# Editing a nanobody against a Sphingomonas PqqD family protein

The target, a PqqD family protein from Sphingomonas: MSATYRRTAATMSTDVGDDVVALQADRGFAYGMEEVTATVWRLLEEPRGIDDLVARLTSEYEVDDAQCRAEVVALLEQMTSEGLVEEVR

The starting binder, a 119-residue nanobody (VHH): QVQLQESGGGLVQPGGSLRLSCAASGFTLSDYTMSWVRQAPGEGREWVSTITWASSSPYYADSVKGRFTIARDNVKNTLYLLMDSLKSDDTAVYYCARLDPLAGKYDYWGQGTQVTVSS

A model of the two together, with the target as the first chain:
Amino acid sequence: MSATYRRTAATMSTDVGDDVVALQADRGFAYGMEEVTATVWRLLEEPRGIDDLVARLTSEYEVDDAQCRAEVVALLEQMTSEGLVEEVR
Amino acid sequence: QVQLQESGGGLVQPGGSLRLSCAASGFTLSDYTMSWVRQAPGEGREWVSTITWASSSPYYADSVKGRFTIARDNVKNTLYLLMDSLKSDDTAVYYCARLDPLAGKYDYWGQGTQVTVSS
Repeated sequence: MSATYRRTAATMSTDVGDDVVALQADRGFAYGMEEVTATVWRLLEEPRGIDDLVARLTSEYEVDDAQCRAEVVALLEQMTSEGLVEEVR
Repeated sequence: QVQLQESGGGLVQPGGSLRLSCAASGFTLSDYTMSWVRQAPGEGREWVSTITWASSSPYYADSVKGRFTIARDNVKNTLYLLMDSLKSDDTAVYYCARLDPLAGKYDYWGQGTQVTVSS
């Protein structure tokens, strides 16, 4: 059963051109996001599971499904550790 | 200073096995998502395998799934690629690389180790 992820309530973000800038208010850190990372962030305006994220990314980018999945998982692990996203049950 | 050094390559017959090592220095390997990427002569780089840092989840390219195993030894700060049932199509220079997931790119690469599978 794939987990669903959502942006944390403490995180605010805005577009800067094609990029995203996010602020995690509890920790006081700002993050710049571009390309695939920005795309994942925008998709998380709604809670989404890993399978859905991978499907949308492989439709937009020419990337192997297994590689995309590995990188999405790694990205979500990093975003979770930074307090940007959280798992929903 | 971050460094990655691959070793363990060599000449092997089809059906043979090899273990590649990637010794990491200047950072704790288990805090990072690590990948193996290979490059055959005259071709672009091909992703082979990734192990994620938090969950230690392994992922493999379809071309190597079931034959290769990615692993790490946190005591030795070393990443491994265990290769079984080698084929001529596996001939390449194999690199280990460190992923920066937020940037979506590899920030450090090793120098590579040559694997040659020859009849």

The site centres on a target helix spanning roughly A66 to E82, with a neighbouring patch from Y31 to T37. The binder's CDR2 lies against the helix at A70, V73 and A74 and hydrogen bonds to its E77. From CDR3, P101 meets target A74, L75 and Q78, while L102 reaches target Y31, Q78 and M79.

Numbering is sequential along each chain and follows no antibody scheme. Every structure here, and every gain, loss or neutral result, is computed rather than measured. Each variant is built on the running best, initially the starting design.

## W53F/A54L/L102D

Combining W53F and A54L in CDR2 with L102D in CDR3 makes predicted affinity far lower. Originally, binder W53 rests against target E77 and S81, the A54 backbone hydrogen bonds to E77, and L102 lies among target Y31, Q78 and M79. The variant has no reliable pose. A carboxylate in leucine's largely nonpolar surroundings is a plausible problem, though the edits cannot be separated. The starting design stays.

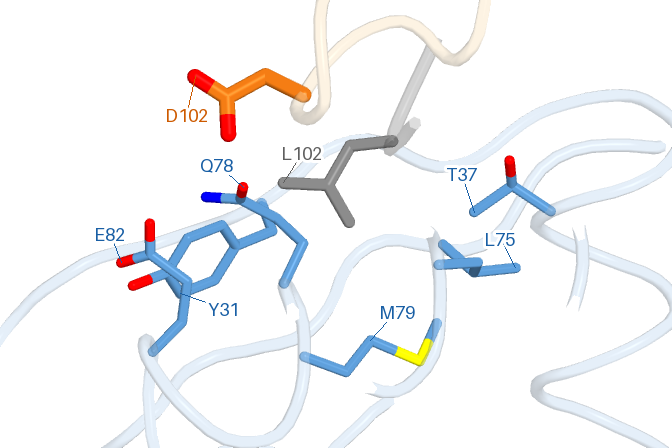
L102D, laid onto the earlier pose near target Y31, Q78 and M79, with the old side chain gray, the new one orange and target residues blue. Throughout, dashed lines are the polar contacts of just the one model drawn; the text follows the consensus of the predictions, so the two can differ.

## L99Y/A103K/K105R

With L99Y/A103K/K105R, all in CDR3, the modelled interaction gets stronger. Binder L99 only grazes target E71 and A74, whereas the larger tyrosine settles against both. K105 has no stable partner, but arginine there forms a salt bridge with target E34. K103 remains peripheral, brushing target G32, E34 and T37, and binder L102 loses target M79. Better helix coverage and the charge pair probably outweigh that loss. All three edits carry forward.

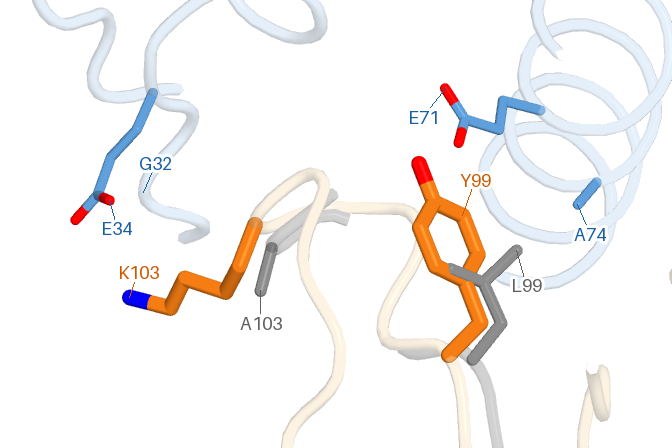
L99Y and A103K, with target G32, E34, E71 and A74.

## L102K

L102K alone gives a far poorer predicted binder and is dropped. The leucine contacts target Y31 and Q78 and makes a backbone hydrogen bond to target T37; with lysine, the binder cannot be placed with confidence. Lysine has a long aliphatic stem but ends in a charge that is costly to bury. Taken with the aspartate variant, this suggests that position 102 dislikes either charge.

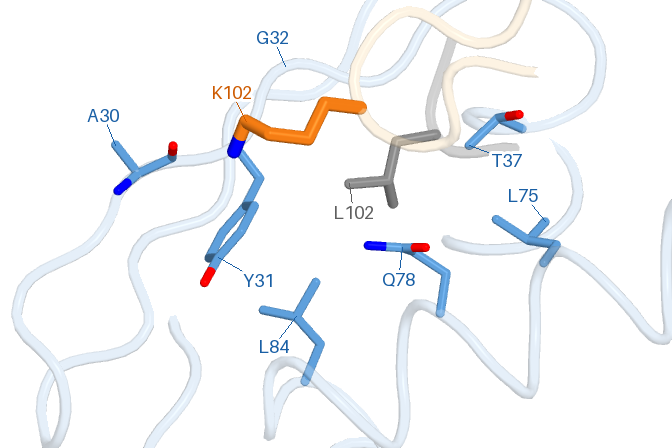
L102K, laid onto the earlier pose near target Y31, T37, L75, Q78 and L84.

## S56G/Y99L

Predicted affinity decreases when S56G in CDR2 accompanies the reversion Y99L. Binder position 56 has no lasting contact as either residue. At 99, the ring's contact with target E71 and A74 gives way to glancing contact with A74 and L75. CDR3 appears to shift: L102 and K103 gain contacts around target E34 and E35, but P101 loses target A74 and L75, and L102 loses target Y31. Tyrosine may help seat the loop. Neither edit is kept.

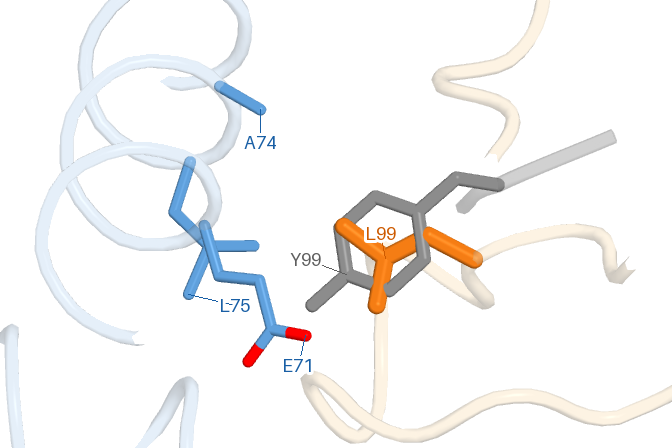
Y99L beside target E71, A74 and L75.

## Y99L/K103A

The double reversion Y99L/K103A weakens predicted binding, so the running best stands. Leucine only skims target A74, and alanine retains just a faint contact with target T37. Binder P101 loses a backbone hydrogen bond to T37, although L102 regains target M79. Since R105 is still present, the arginine alone apparently cannot account for the whole earlier gain.

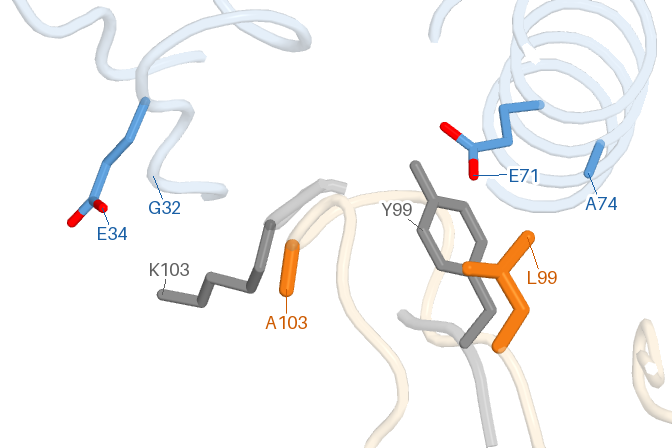
Y99L and K103A, with target G32, E34, E71 and A74.

## T52N/W53R/S55Q

The modelled interaction gets much weaker with T52N/W53R/S55Q. All three CDR2 positions normally engage target E77: T52 and S55 hydrogen bond to it, and W53 lies against it. No dependable pose emerges for the variant, which is discarded. Arginine near a glutamate sounds attractive, but charge may not make up for changing the shape of this whole cluster.

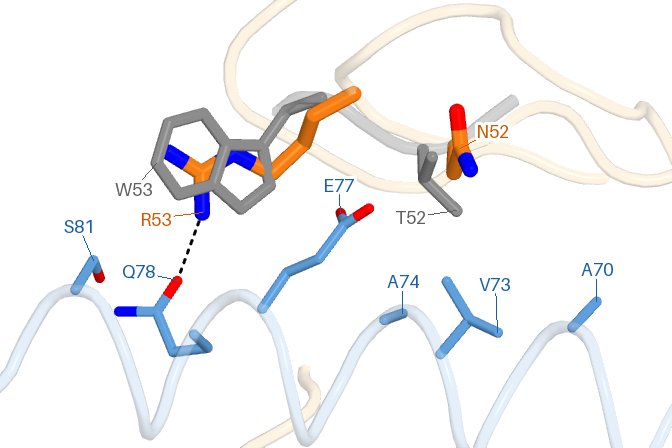
T52N and W53R, with target V73, A74, E77 and S81.

## W53N/S55L/Y99S

W53N/S55L/Y99S sharply lowers predicted affinity. The binder gives up the tryptophan against target E77 and S81, the serine hydroxyl bonded to E77, and the tyrosine against target E71 and A74. The new contacts are uncertain because there is no convincing pose. Trading two broad rings for small polar groups plausibly leaves too little surface against the helix. The edits are left behind.

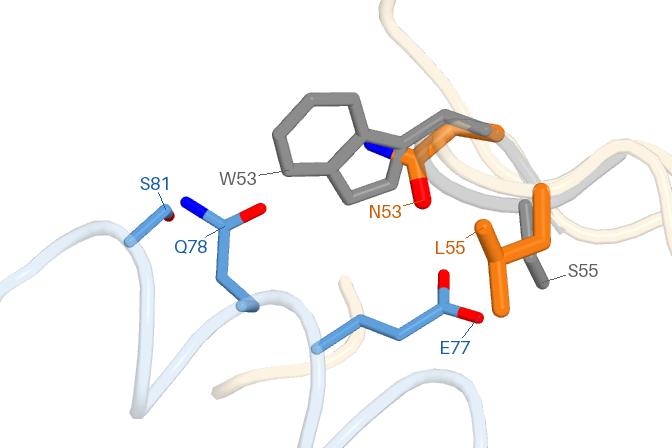
W53N and S55L near target E77, Q78 and S81.

## T52H/Y99R/K103H

Predicted binding is far weaker for T52H/Y99R/K103H, and the running best is unchanged. The binder's compact T52 fits against target V73 and A74, where a histidine ring could be crowded. Arginine replaces the aromatic face at 99, while K103 has little contact to lose. Without a trustworthy pose, the responsible edit remains unknown.

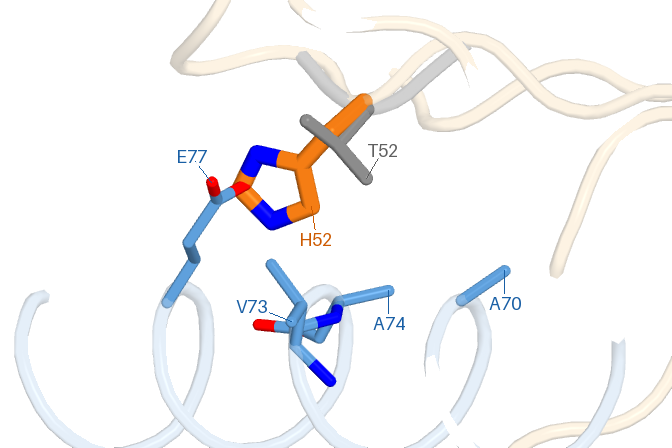
T52H, laid onto the earlier pose beside target A70, V73, A74 and E77.

## L102W

Predicted affinity increases with the single edit L102W. Tryptophan keeps leucine's contacts with target Y31 and Q78 and extends to M33, M79, E82 and L84. Its backbone hydrogen bonds to the backbone of target E34 in place of the bond to T37. Binder K103 also settles against E34, while Y99 and P101 lose target A74.

The indole seems to fill a largely hydrophobic recess between strand and helix that leucine only partly occupies. That would also explain the results with aspartate and lysine. W102 joins the running best.

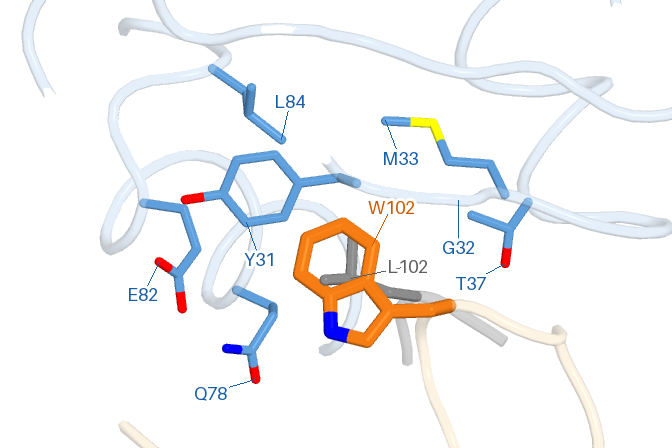
L102W among target Y31, M33, Q78, E82 and L84.

## R105Y

R105Y is a poorer predicted binder. In the running best, the arginine forms salt bridges with both target E34 and E35. Tyrosine leans on E35 but cannot complement the charges, and binder Y99 regaining target A74 does not compensate. This isolated edit argues for a positive side chain facing the acidic loop. R105 stays.

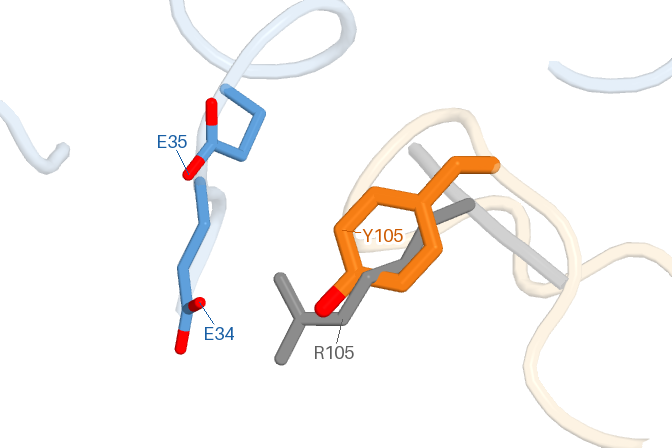
R105Y beside target E34 and E35.

## Y59S/Y99L/Y106G

Replacing three binder tyrosines, Y59S/Y99L/Y106G, makes predicted affinity much lower. Beforehand, Y59 covers target R69, A70 and V73, Y99 contacts target E71, and Y106 lightly brushes target Q67 and E71. Afterwards, no pose is reliable. Lost aromatic surface is a likely cause, and glycine may also loosen CDR3. None of the edits is retained.

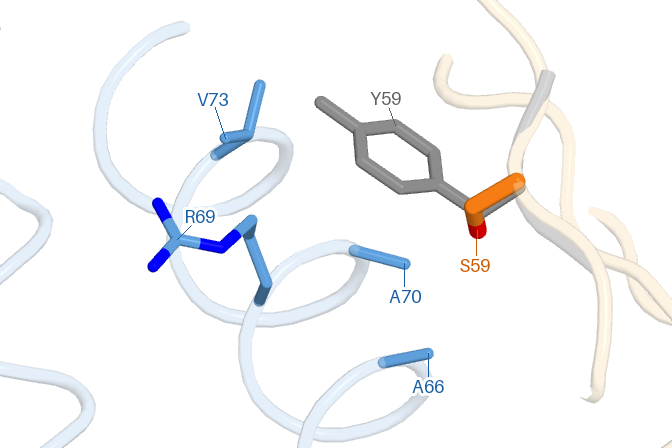
Y59S, laid onto the earlier pose near target A66, R69, A70 and V73.

## S55K/P101E

S55K/P101E leaves predicted affinity about the same. Lysine gives up serine's hydrogen bond to target E77, and the binder's A54 backbone bond goes too, while W53 gains target A74. Glutamate at 101 keeps the backbone bond to target T37 and the L75 contact, trading Q78 for A74. Neither S55 nor P101 looks indispensable, although opposing effects could be cancelling. The running best does not change.

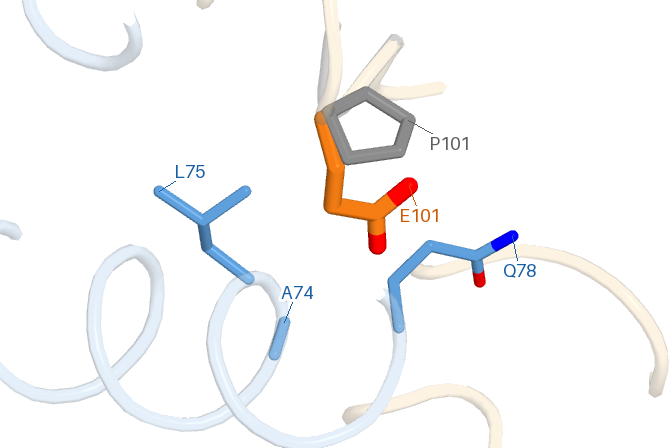
P101E with target A74, L75 and Q78.

## Y106F

With Y106F, the modelled interaction gets far weaker. The edit removes only a hydroxyl from a binder residue that scarcely reaches target Q67 and E71, yet the complex no longer has a credible pose. Those contacts do not explain so large an effect. The hydroxyl might support a polar interaction or the loop's shape. Y106 is retained.

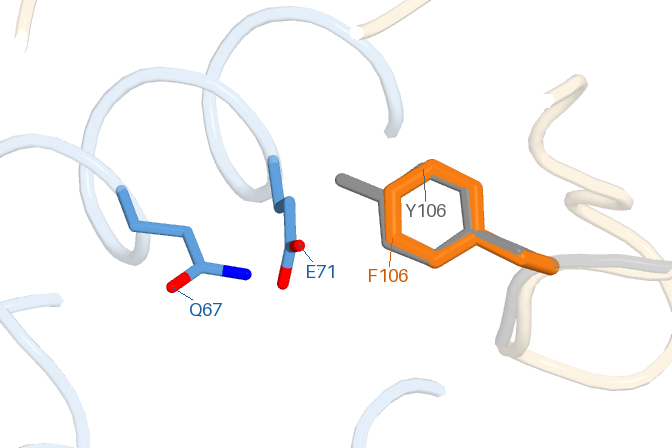
Y106F, laid onto the earlier pose near target Q67 and E71.

## P101V

P101V produces a better predicted binder and carries forward. Valine preserves proline's backbone hydrogen bond to target T37 and its contacts with L75 and Q78, and adds A74. A small branched hydrophobe seems to suit this helix face. Glutamate also reaches A74 in the earlier variant, but does so without holding Q78.

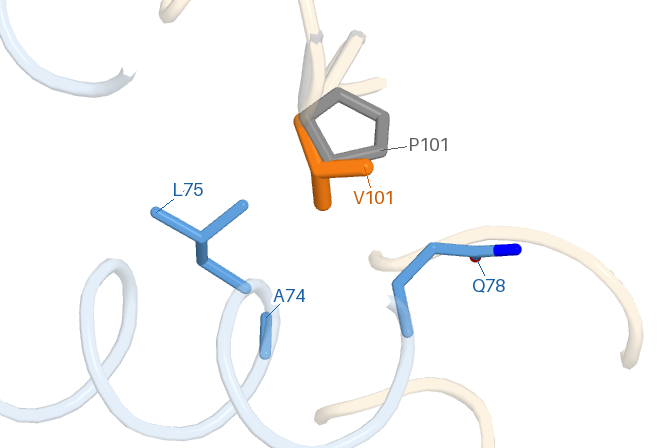
P101V against target A74, L75 and Q78.

## Y59I/G104D

Predicted affinity decreases steeply with Y59I/G104D. Isoleucine holds none of the tyrosine's contacts with target R69, A70 and V73. Binder G104 just reaches target T37, whereas aspartate finds no stable partner, and R105 loses its salt bridge to target E35. Removing the ring and adding negative charge near an acidic loop could each contribute. Both edits are dropped.

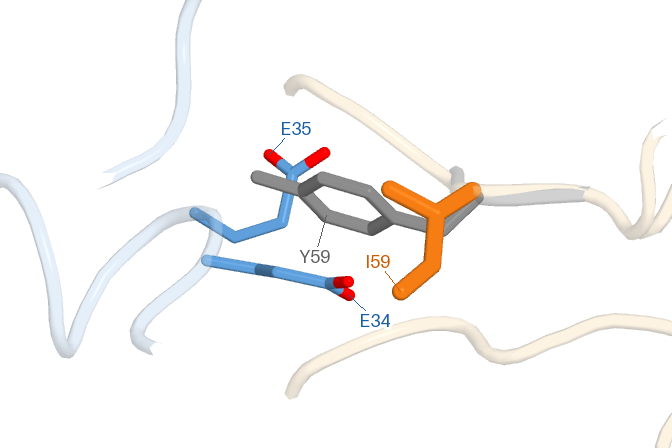
Y59I, with the old binder laid onto the new pose and target E34 and E35 drawn.

## T52N/A54K

For the CDR2 pair T52N/A54K, predicted binding is stronger. By now T52 contacts only target A74; asparagine instead hydrogen bonds to target E77. K54 lies against E77 without alanine's backbone bond, and its charge may help, though no salt bridge appears. Binder W53 trades target S81 for A74, Y59 loses target V73, and Y106 gains a hydrogen bond to target E71.

The pair shares the credit and enters the running best. T52N also occurs in the much weaker predicted binder with W53R/S55Q, so a rejected combination need not rule out its parts.

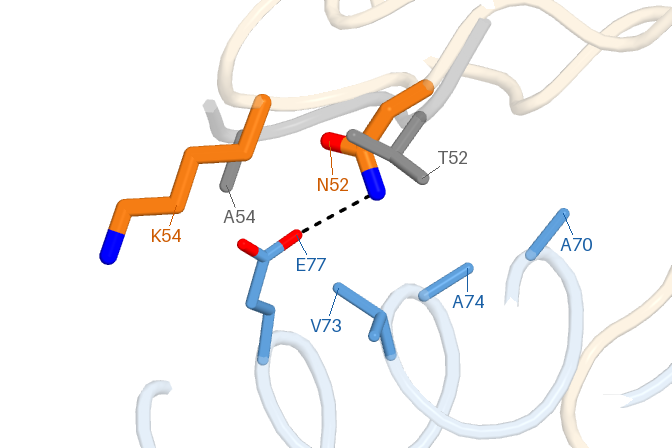
T52N and A54K, with target A70, V73, A74 and E77.

## W53S/R105S

Predicted affinity is lower with W53S/R105S, which is not kept. Binder W53 spans target A74, E77 and Q78 and hydrogen bonds to the A74 backbone; serine merely grazes Q78. S105 loses both salt bridges to target E34 and E35. The hydrogen bonds from binder N52 and Y106 also vanish, though N52 gains target A74. Serine is probably too short to stand in at either position.

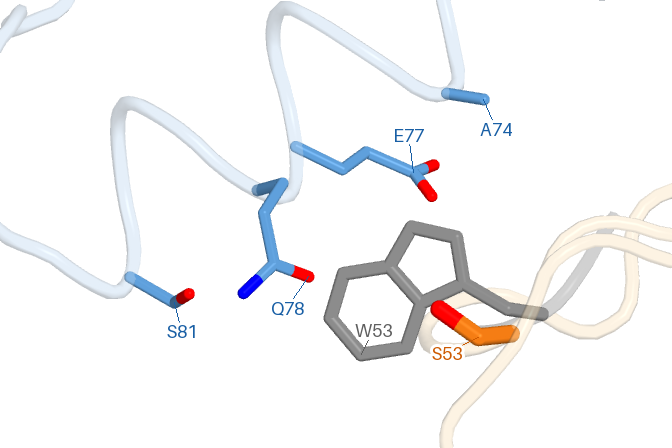
W53S near target A74, E77, Q78 and S81.

## T33N

T33N in the binder's CDR1 makes no appreciable difference to predicted binding. Asparagine keeps threonine's contact with target A74 and adds a hydrogen bond to the target A70 backbone, but binder Y106 loses its bond to target E71. One polar contact may simply offset the other. T33 remains.

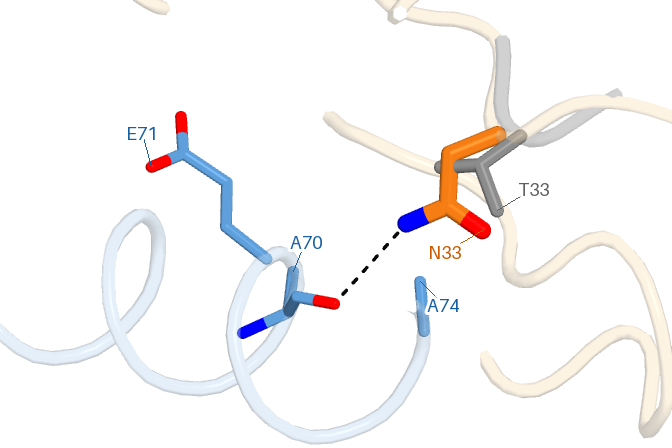
T33N beside target A70, E71 and A74.

## The final design and what this target wants

The overall best carries T52N/A54K/L99Y/P101V/L102W/A103K/K105R. Its predicted affinity is far higher than that of the start, and its interface is modelled with confidence.

Its sequence: QVQLQESGGGLVQPGGSLRLSCAASGFTLSDYTMSWVRQAPGEGREWVSTINWKSSSPYYADSVKGRFTIARDNVKNTLYLLMDSLKSDDTAVYYCARYDVWKGRYDYWGQGTQVTVSS

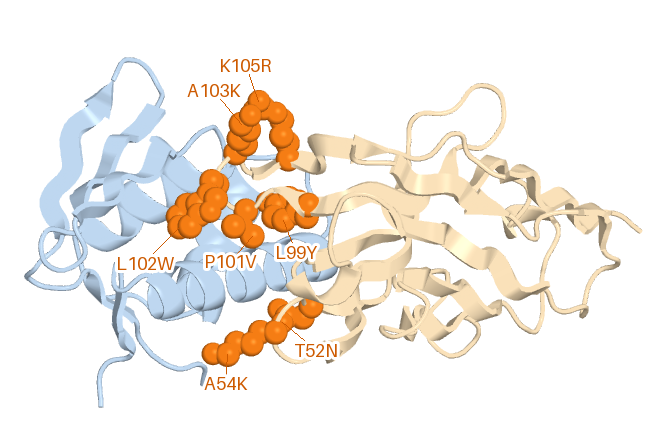
The final complex, with the target pale blue, the binder pale orange and side chains that differ from the start as orange spheres.

The predictions favor a large aromatic at binder position 102, reaching target Y31, M33, M79 and L84, and a small hydrophobe at 101 against target A74, L75 and Q78. They also favor arginine at 105, facing target E34 and E35, and tyrosine with its hydroxyl at 106, near target E71. Single edits support each of these preferences.

Less directly, combined edits favor keeping the binder's aromatic W53, Y59 and Y99 along the helix, with N52 and K54 together at target E77. The predictions argue against a charge at 102, against shrinking those aromatics and, more tentatively, against an acidic residue at 104 near the target's acidic loop.